Designing a minibinder against a DUF4019 domain-containing protein

Target, a DUF4019 domain-containing protein: MLKKTLLTALLLGAAAGAFAQSPAPATPAKTQAASTLTPQQKALLEKQNVQMAQAALRIAQMVDQNQLGDIWDQSSSVAKQSTSKSDFVSGVSSDRSKLGAAGERRLQAITRTASKGGKVPAGVYVNVSYATHFAKAPRPVRELISFHLDSDKVWRVAGYTLR

Starting binder: MEISIKKEVDFSNYKFPDIKPEDLSKEERKKILRELFKKRFSDEEVKILMSLDDEILDKLLYLIFQFGGFIPITIIV

Folding the sequences together gives this model.
Amino acid sequence: MLKKTLLTALLLGAAAGAFAQSPAPATPAKTQAASTLTPQQKALLEKQNVQMAQAALRIAQMVDQNQLGDIWDQSSSVAKQSTSKSDFVSGVSSDRSKLGAAGERRLQAITRTASKGGKVPAGVYVNVSYATHFAKAPRPVRELISFHLDSDKVWRVAGYTLR
Amino acid sequence: MEISIKKEVDFSNYKFPDIKPEDLSKEERKKILRELFKKRFSDEEVKILMSLDDEILDKLLYLIFQFGGFIPITIIV
């Protein structure tokens, strides 16, 4: 209860997903705004999107392998200040046990948000969303992996949300 | 009260200085960012955006420079 709330609040919650308040674009960098980009800007954005999708997939695979403590250890200070390691591990483990084994993942969206604070801690985030098939779920579930831009300009995992 | 500004930030027509953001003073970085925001947002929205913590503003400017003046980001204040 408190365990899920702390992790969920940092990740904007599985059901609420504060980053879901931003429009859910059909594809990253390929929205109507992308039509005004120079080729150079388009290439830079796509390069970051590829890198963030690869990082997010790696985090999701670590969850599949029950390497939750390792995820927390490499997480942003924002995540560490919001939840204990044990609360993160128990919360994610509990949520995943209800879904069973992960199957196919389909990248849905990559979005960027900046938060002043509140339910989502202050910061700049990249949010990677997958539609993922799970053995015990009748329909694909949204896996949201969020990264915070730390003060050293490194993107570090800040959240993992299921819904 | 939470206010959400959900406009994409595209400043492709802004002539950026030759100097990298890390070489500018804090005041100069904030001045550049304010001028960028004024090109796309109302005066009221600029006030809201500039109320973000200095660390967040610096991160936004960093990203704008990384993307050559375009940043597809939603700002929640």

All structures and binding effects here are model predictions, so experiments might tell a different story.

1. The first trial makes I76E and V77I in the starting binder. I76 forms backbone hydrogen bonds with target A114 and K116, and V77 rests against K116. Summary for this pair: a neutral change in predicted binding, so the starting design remains the parent. The pose shifts, but E76 keeps the hydrogen bonds and I77 still meets K116. Strand pairing uses main-chain atoms, which probably explains why such a different side chain is tolerated at 76.

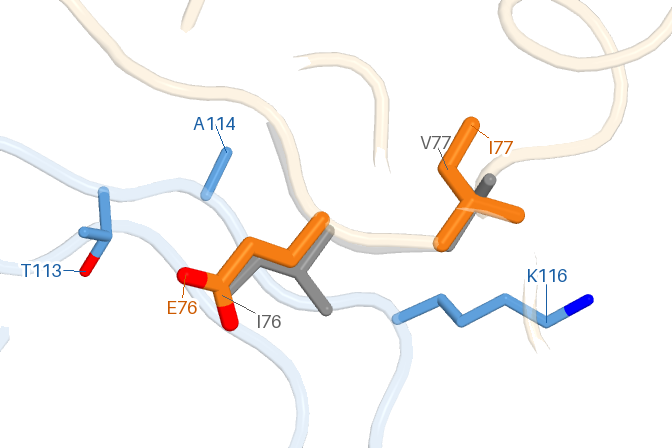
I76E and V77I near target T113, A114 and K116, with the old binder laid onto the new pose (old side chains gray, new ones orange, target residues blue). In every panel, a dashed line is a polar contact in that particular model; the text counts only contacts that most of the models share.

2. S51Q and K59F replace two polar helix residues. S51 hydrogen-bonds to target K116, while K59 lies against target V124 and L149 and hydrogen-bonds to the L149 backbone. When these edits enter the parent, predicted binding declines sharply. The variant cannot be placed reliably on the target. Phenylalanine cannot supply lysine's side-chain hydrogen bond and glutamine may be too long at 51, but either edit could be responsible.

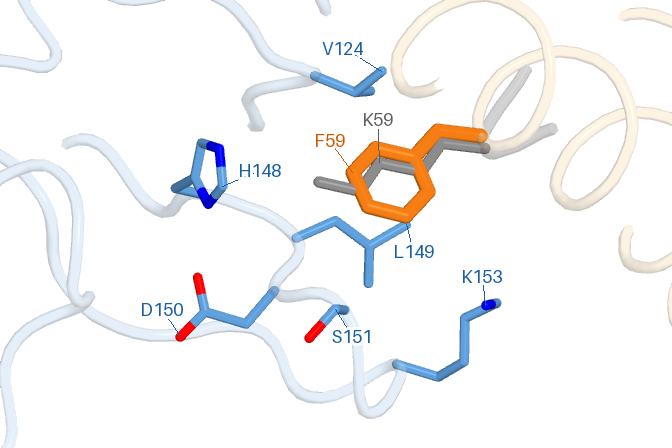
K59F beside target V124, L149 and K153.

3. K6T and L52E both fall in loops. K6 has no steady partner, and L52 leans on target K116. Versus the parent, this variant is predicted to be a much weaker binder, with no dependable pose. Glutamate beside lysine can form a salt bridge, but this spot may instead need a nonpolar surface against the lysine's hydrocarbon stem.

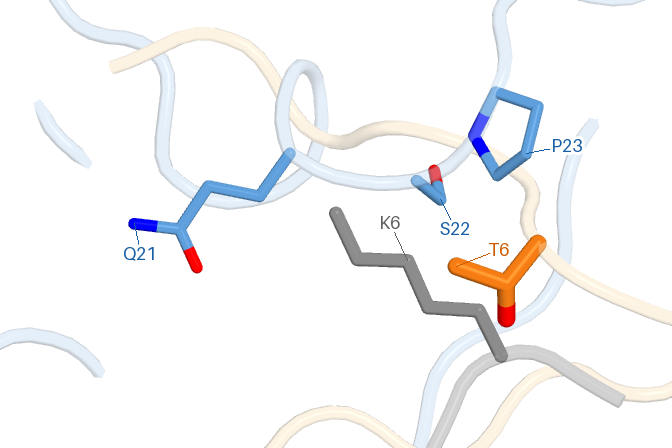
K6T near target Q21, S22 and P23, with the variant laid onto the parent's pose.

4. Next come L60I, F67M and I73H. In helix 3, L60 grazes target A114 and V124, and F67 sits against target helix residues L44, L45 and Q48. In strand 2, I73 contacts target R112 and T113. The substitutions greatly reduce predicted affinity, and no convincing complex emerges. Losing the ring at 67 and adding polarity at 73 plausibly weakens both patches, though the effects cannot be separated.

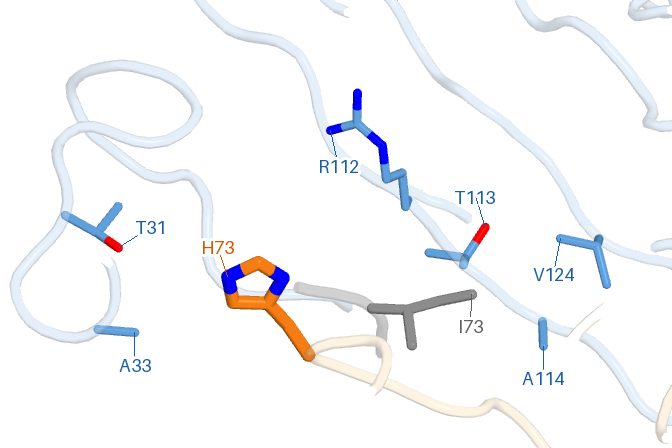
I73H near target R112, T113 and A114, with the variant superimposed on the parent's pose.

5. K59R and L63K change neighboring turns of helix 3. K59 contacts target V124 and L149, and L63 nestles against target L149 and W155. In the presence of these edits, modelled binding appears severely diminished, and the binder's placement becomes uncertain. Arginine preserves the charge at 59, so the likelier culprit is K63, which brings a charge to a hydrophobic patch.

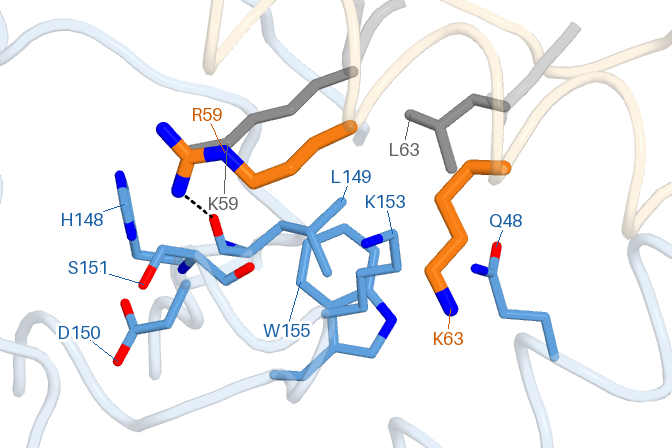
K59R and L63K with target L149, K153 and W155.

6. L52F and F70Y alter loops that touch different sites: L52 meets target K116, and F70 meets target L37 and Q41. All told, the variant is predicted to bind more strongly, and it becomes the parent. F52 spreads across target A114, S115 and K116, while Y70 keeps the same partners. Binder S51 gains a backbone hydrogen bond to target K116, and binder I76 reaches target T113, although binder I75 eases away from A114. The broader coverage by F52 is a plausible cause, but Y70 may contribute.

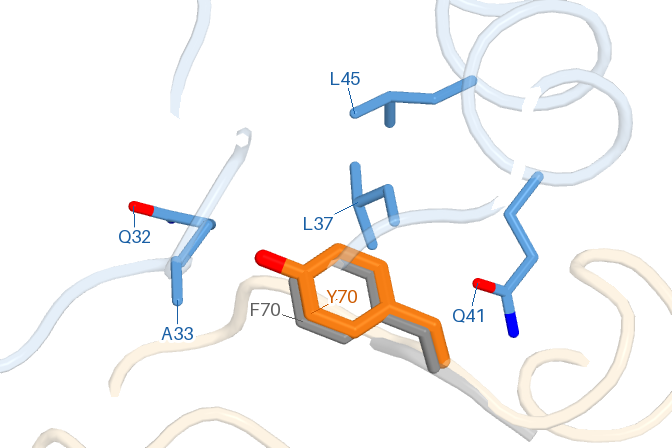
F70Y beside target A33, L37 and Q41.

7. E2R, E8R and K59E each reverse a charge. E2 has no lasting contact, E8 touches target A33, and K59 engages target V124 and L149. Summary for this set: a large predicted setback. The pose moves, R8 leaves A33, and E59 still touches L149 but loses V124 and the hydrogen bond to the L149 backbone. Those losses may matter, as may the redistribution of charge.

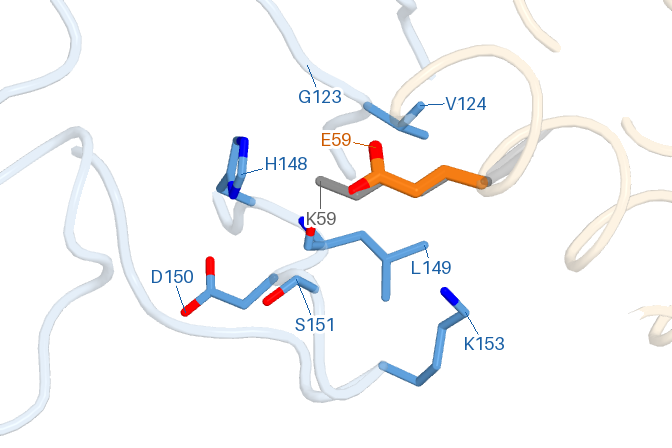
K59E among target V124, L149, D150 and K153.

8. I56A, Y70L and I76V all shrink side chains. I56 in helix 3 covers target A122 and G123, Y70 meets target L37 and Q41, and I76 lies against target T113 and S115. When the edits are introduced into the parent, computed binding declines. In a shifted pose, A56 only brushes G123, L70 trades Q41 for target A33, and V76 keeps its backbone bonds without the packing. Contacts elsewhere are both gained and lost. Smaller side chains probably fill the interface less well.

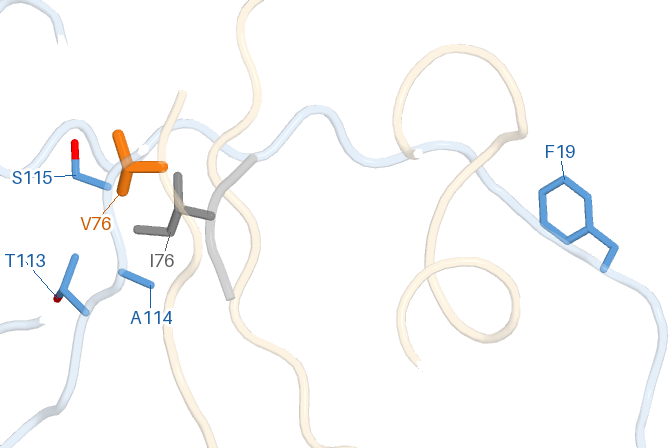
I76V alongside target T113, A114 and S115.

9. K7F, L63Y and T74Y add aromatic rings. K7 has no regular partner, L63 touches target L149, and T74 pairs with the backbone of target R112 and A114. Versus the parent, the variant is expected to be the weaker binder. Yet Y63 hydrogen-bonds to target Q48 and R112 and contacts target V124 and W155, while Y74 keeps the pairing and adds target T113. F7 stays unengaged. These contacts do not readily explain the decline, although position 63 does give up L149.

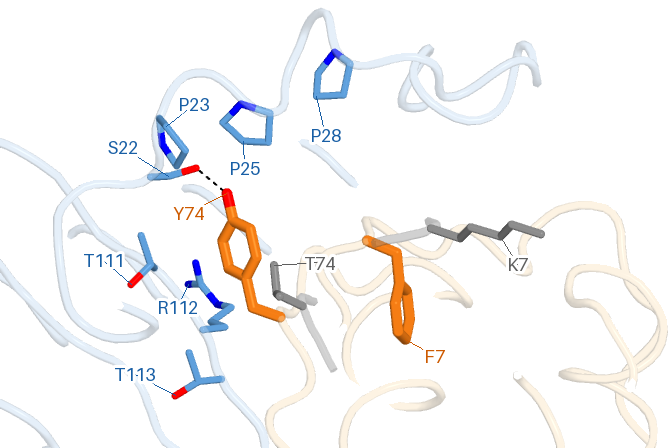
T74Y and K7F with target P23, P25, R112 and T113.

10. This trial combines Y62D and Y70I. Y62 in helix 3 lies against target K153, and Y70 against target L37 and Q41. The substitutions reduce predicted affinity by a wide margin. D62 forms a salt bridge with K153 and I70 retains both partners, but binder L63 loses target L149. A salt bridge may be poor compensation for aromatic packing, since charged groups must shed water to pair. Either lost ring could matter.

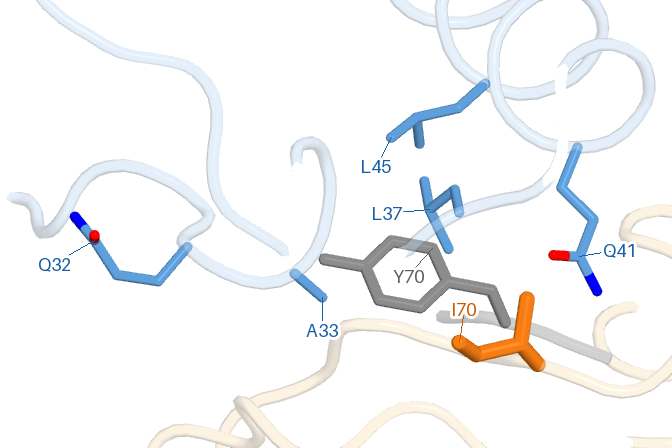
Y70I near target L37, Q41 and L45.

11. K6D, S12K and I75F change lightly engaged positions. Loop residue K6 has no stable contact, S12 skims target Q41, and I75 in strand 2 only grazes target A114. With these edits present, modelled binding appears enhanced, and all three carry forward into the new parent. The pose adjusts, F75 settles against A114, and binder L60 gains target V124. Neither D6 nor K12 holds a contact, so fuller packing at 75 is the simplest inference, though no trial isolates it.

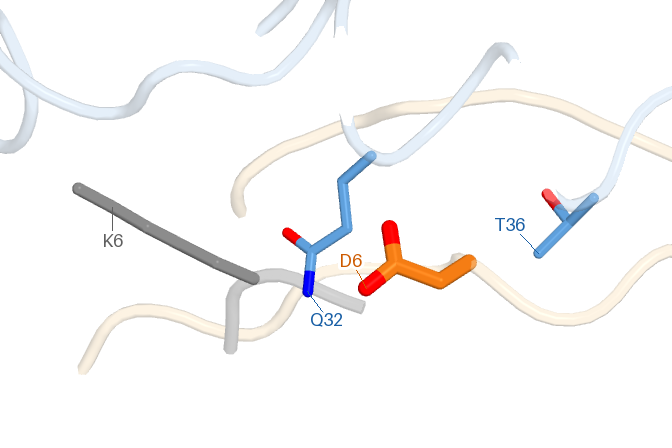
K6D near target Q32 and T36, with the old binder laid onto the new pose.

12. S42T, I56V and K59D come together. Loop residue S42 lacks a steady partner, I56 covers target A122 and G123, and K59 engages target V124 and L149. All told, the variant is predicted to bind about as well as the parent, which is retained. The pose shifts, V56 keeps its partners, and T42 remains unengaged. D59 loses V124 and the backbone hydrogen bond, but keeps L149 and forms a salt bridge with target K153. That bridge, absent with E59 in trial 7, may offset the losses.

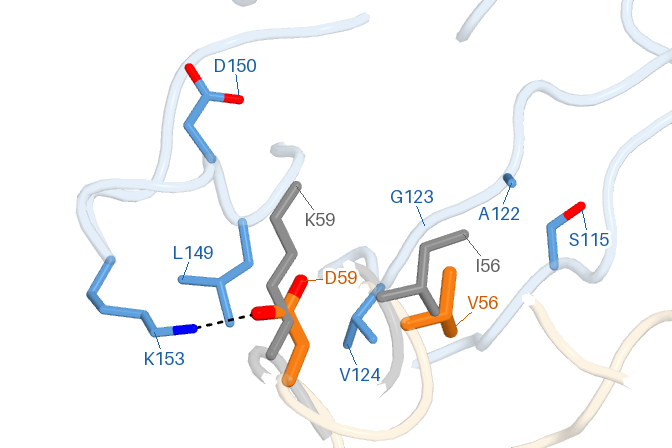
K59D and I56V with target A122, G123, L149 and K153.

13. The edits here are E2A, F52Y and L63F. E2 has no settled contact, F52 spans target A114 to K116, and L63 meets target L149 and W155. Summary for the trio: a major setback in predicted binding. In an altered pose, Y52 adds a hydrogen bond to the A114 backbone, and A2 hardly reaches the target. F63 keeps W155 but swaps L149 for target Q48 and R112, and binder K59 loses target V124. The resemblance to Y63 in trial 9 suggests that a ring fits position 63 poorly.

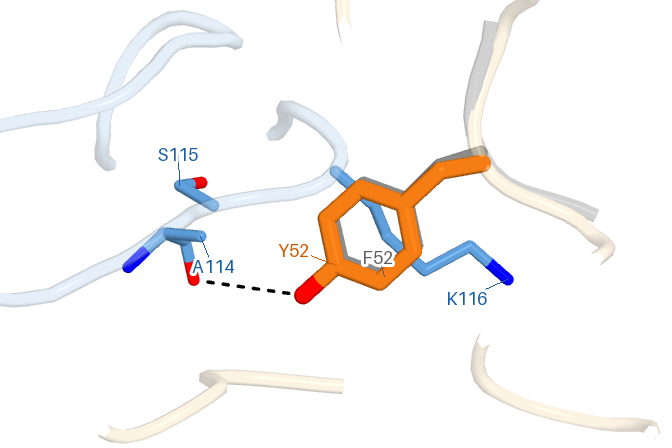
F52Y against target A114, S115 and K116.

14. E8A is paired with I76P. E8 has no consistent contact in this parent, whereas I76 touches target T113 and S115 and pairs with the backbone of target A114 and K116. When both edits are made, predicted binding falls steeply. The binder shifts and P76 loses all steady contact, while A8 picks up target T36 and L37. Proline lacks an amide hydrogen and constrains the backbone, so it probably breaks the pairing that glutamate and valine both preserve.

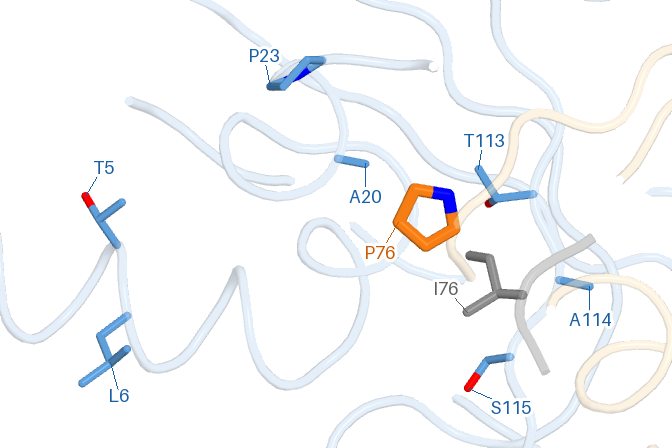
I76P beside target T113, A114 and S115.

15. This trial makes V9A, F67Q and I73H. Loop residue V9 has no persistent contact, F67 covers target L44, L45 and Q48, and I73 runs along target R112 to A114. Versus the parent, the variant is predicted to be far weaker, and it finds no trustworthy pose. Polar replacements probably strip away useful hydrophobic packing. As in trial 4, positions 67 and 73 change together, so their individual importance is unresolved.

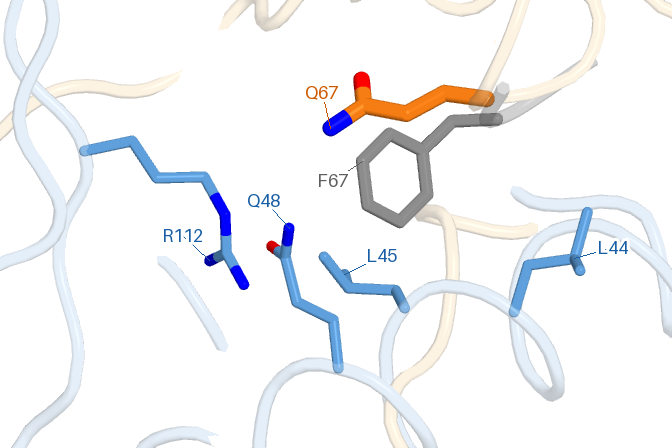
F67Q near target L44, L45 and Q48, with the variant overlaid on the parent's pose.

16. M1S accompanies F52E. M1 makes no steady contact, and F52 lies across target A114, S115 and K116. The substitutions sharply reduce computed affinity, leaving no well-defined binding position. Trial 3 also puts glutamate at 52, with a different companion edit and the same result, which strengthens the inference that this position needs nonpolar bulk.

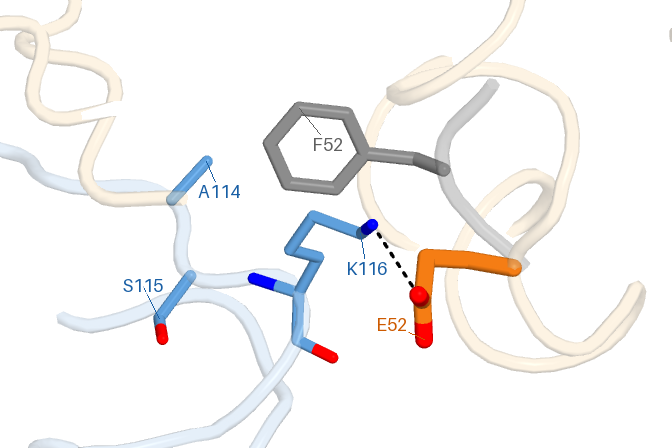
F52E with target A114, S115 and K116.

The best design overall is the parent from trial 11. It carries K6D, S12K, L52F, F70Y and I75F, has a confidently modelled interface, and is predicted to bind far better than the starting binder.

Final binder: MEISIDKEVDFKNYKFPDIKPEDLSKEERKKILRELFKKRFSDEEVKILMSFDDEILDKLLYLIFQFGGYIPITFIV

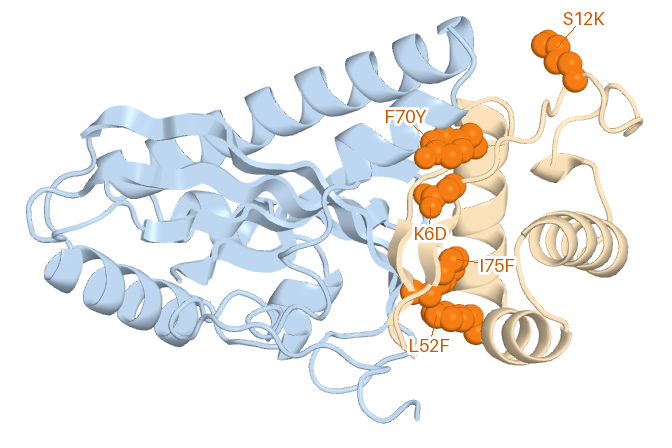
The final complex, with the target pale blue, the binder pale orange and side chains that differ from the start as orange spheres.

The predictions favor a binder that pairs a strand with target R112 to K116 and surrounds it with hydrophobic packing. Binder positions 74 and 76 supply the backbone hydrogen bonds, with 76 accepting isoleucine or glutamate. Around them, the favored combination is isoleucine at 73 and phenylalanine at 52 and 75, all touching target A114.

Along binder helix 3, the predictions favor isoleucine or valine at 56 against target A122 and G123, tyrosine at 62 against target L149 and K153, and leucine at 63 against target L149 and W155. Position 59 accommodates lysine or aspartate, each touching L149 and finding a polar partner. Binder F67 covers target L44, L45 and Q48, and an aromatic residue at 70 covers target L37 and Q41.

The predictions argue against glutamate at binder position 52, lysine or a ring at 63, proline at 76, and polar replacements at 67 and 73 together. Because every trial combines edits, these preferences are inferences. The recurring pattern is that an extra hydrogen bond or salt bridge does not improve predicted binding to this target when established hydrophobic packing is lost along the way.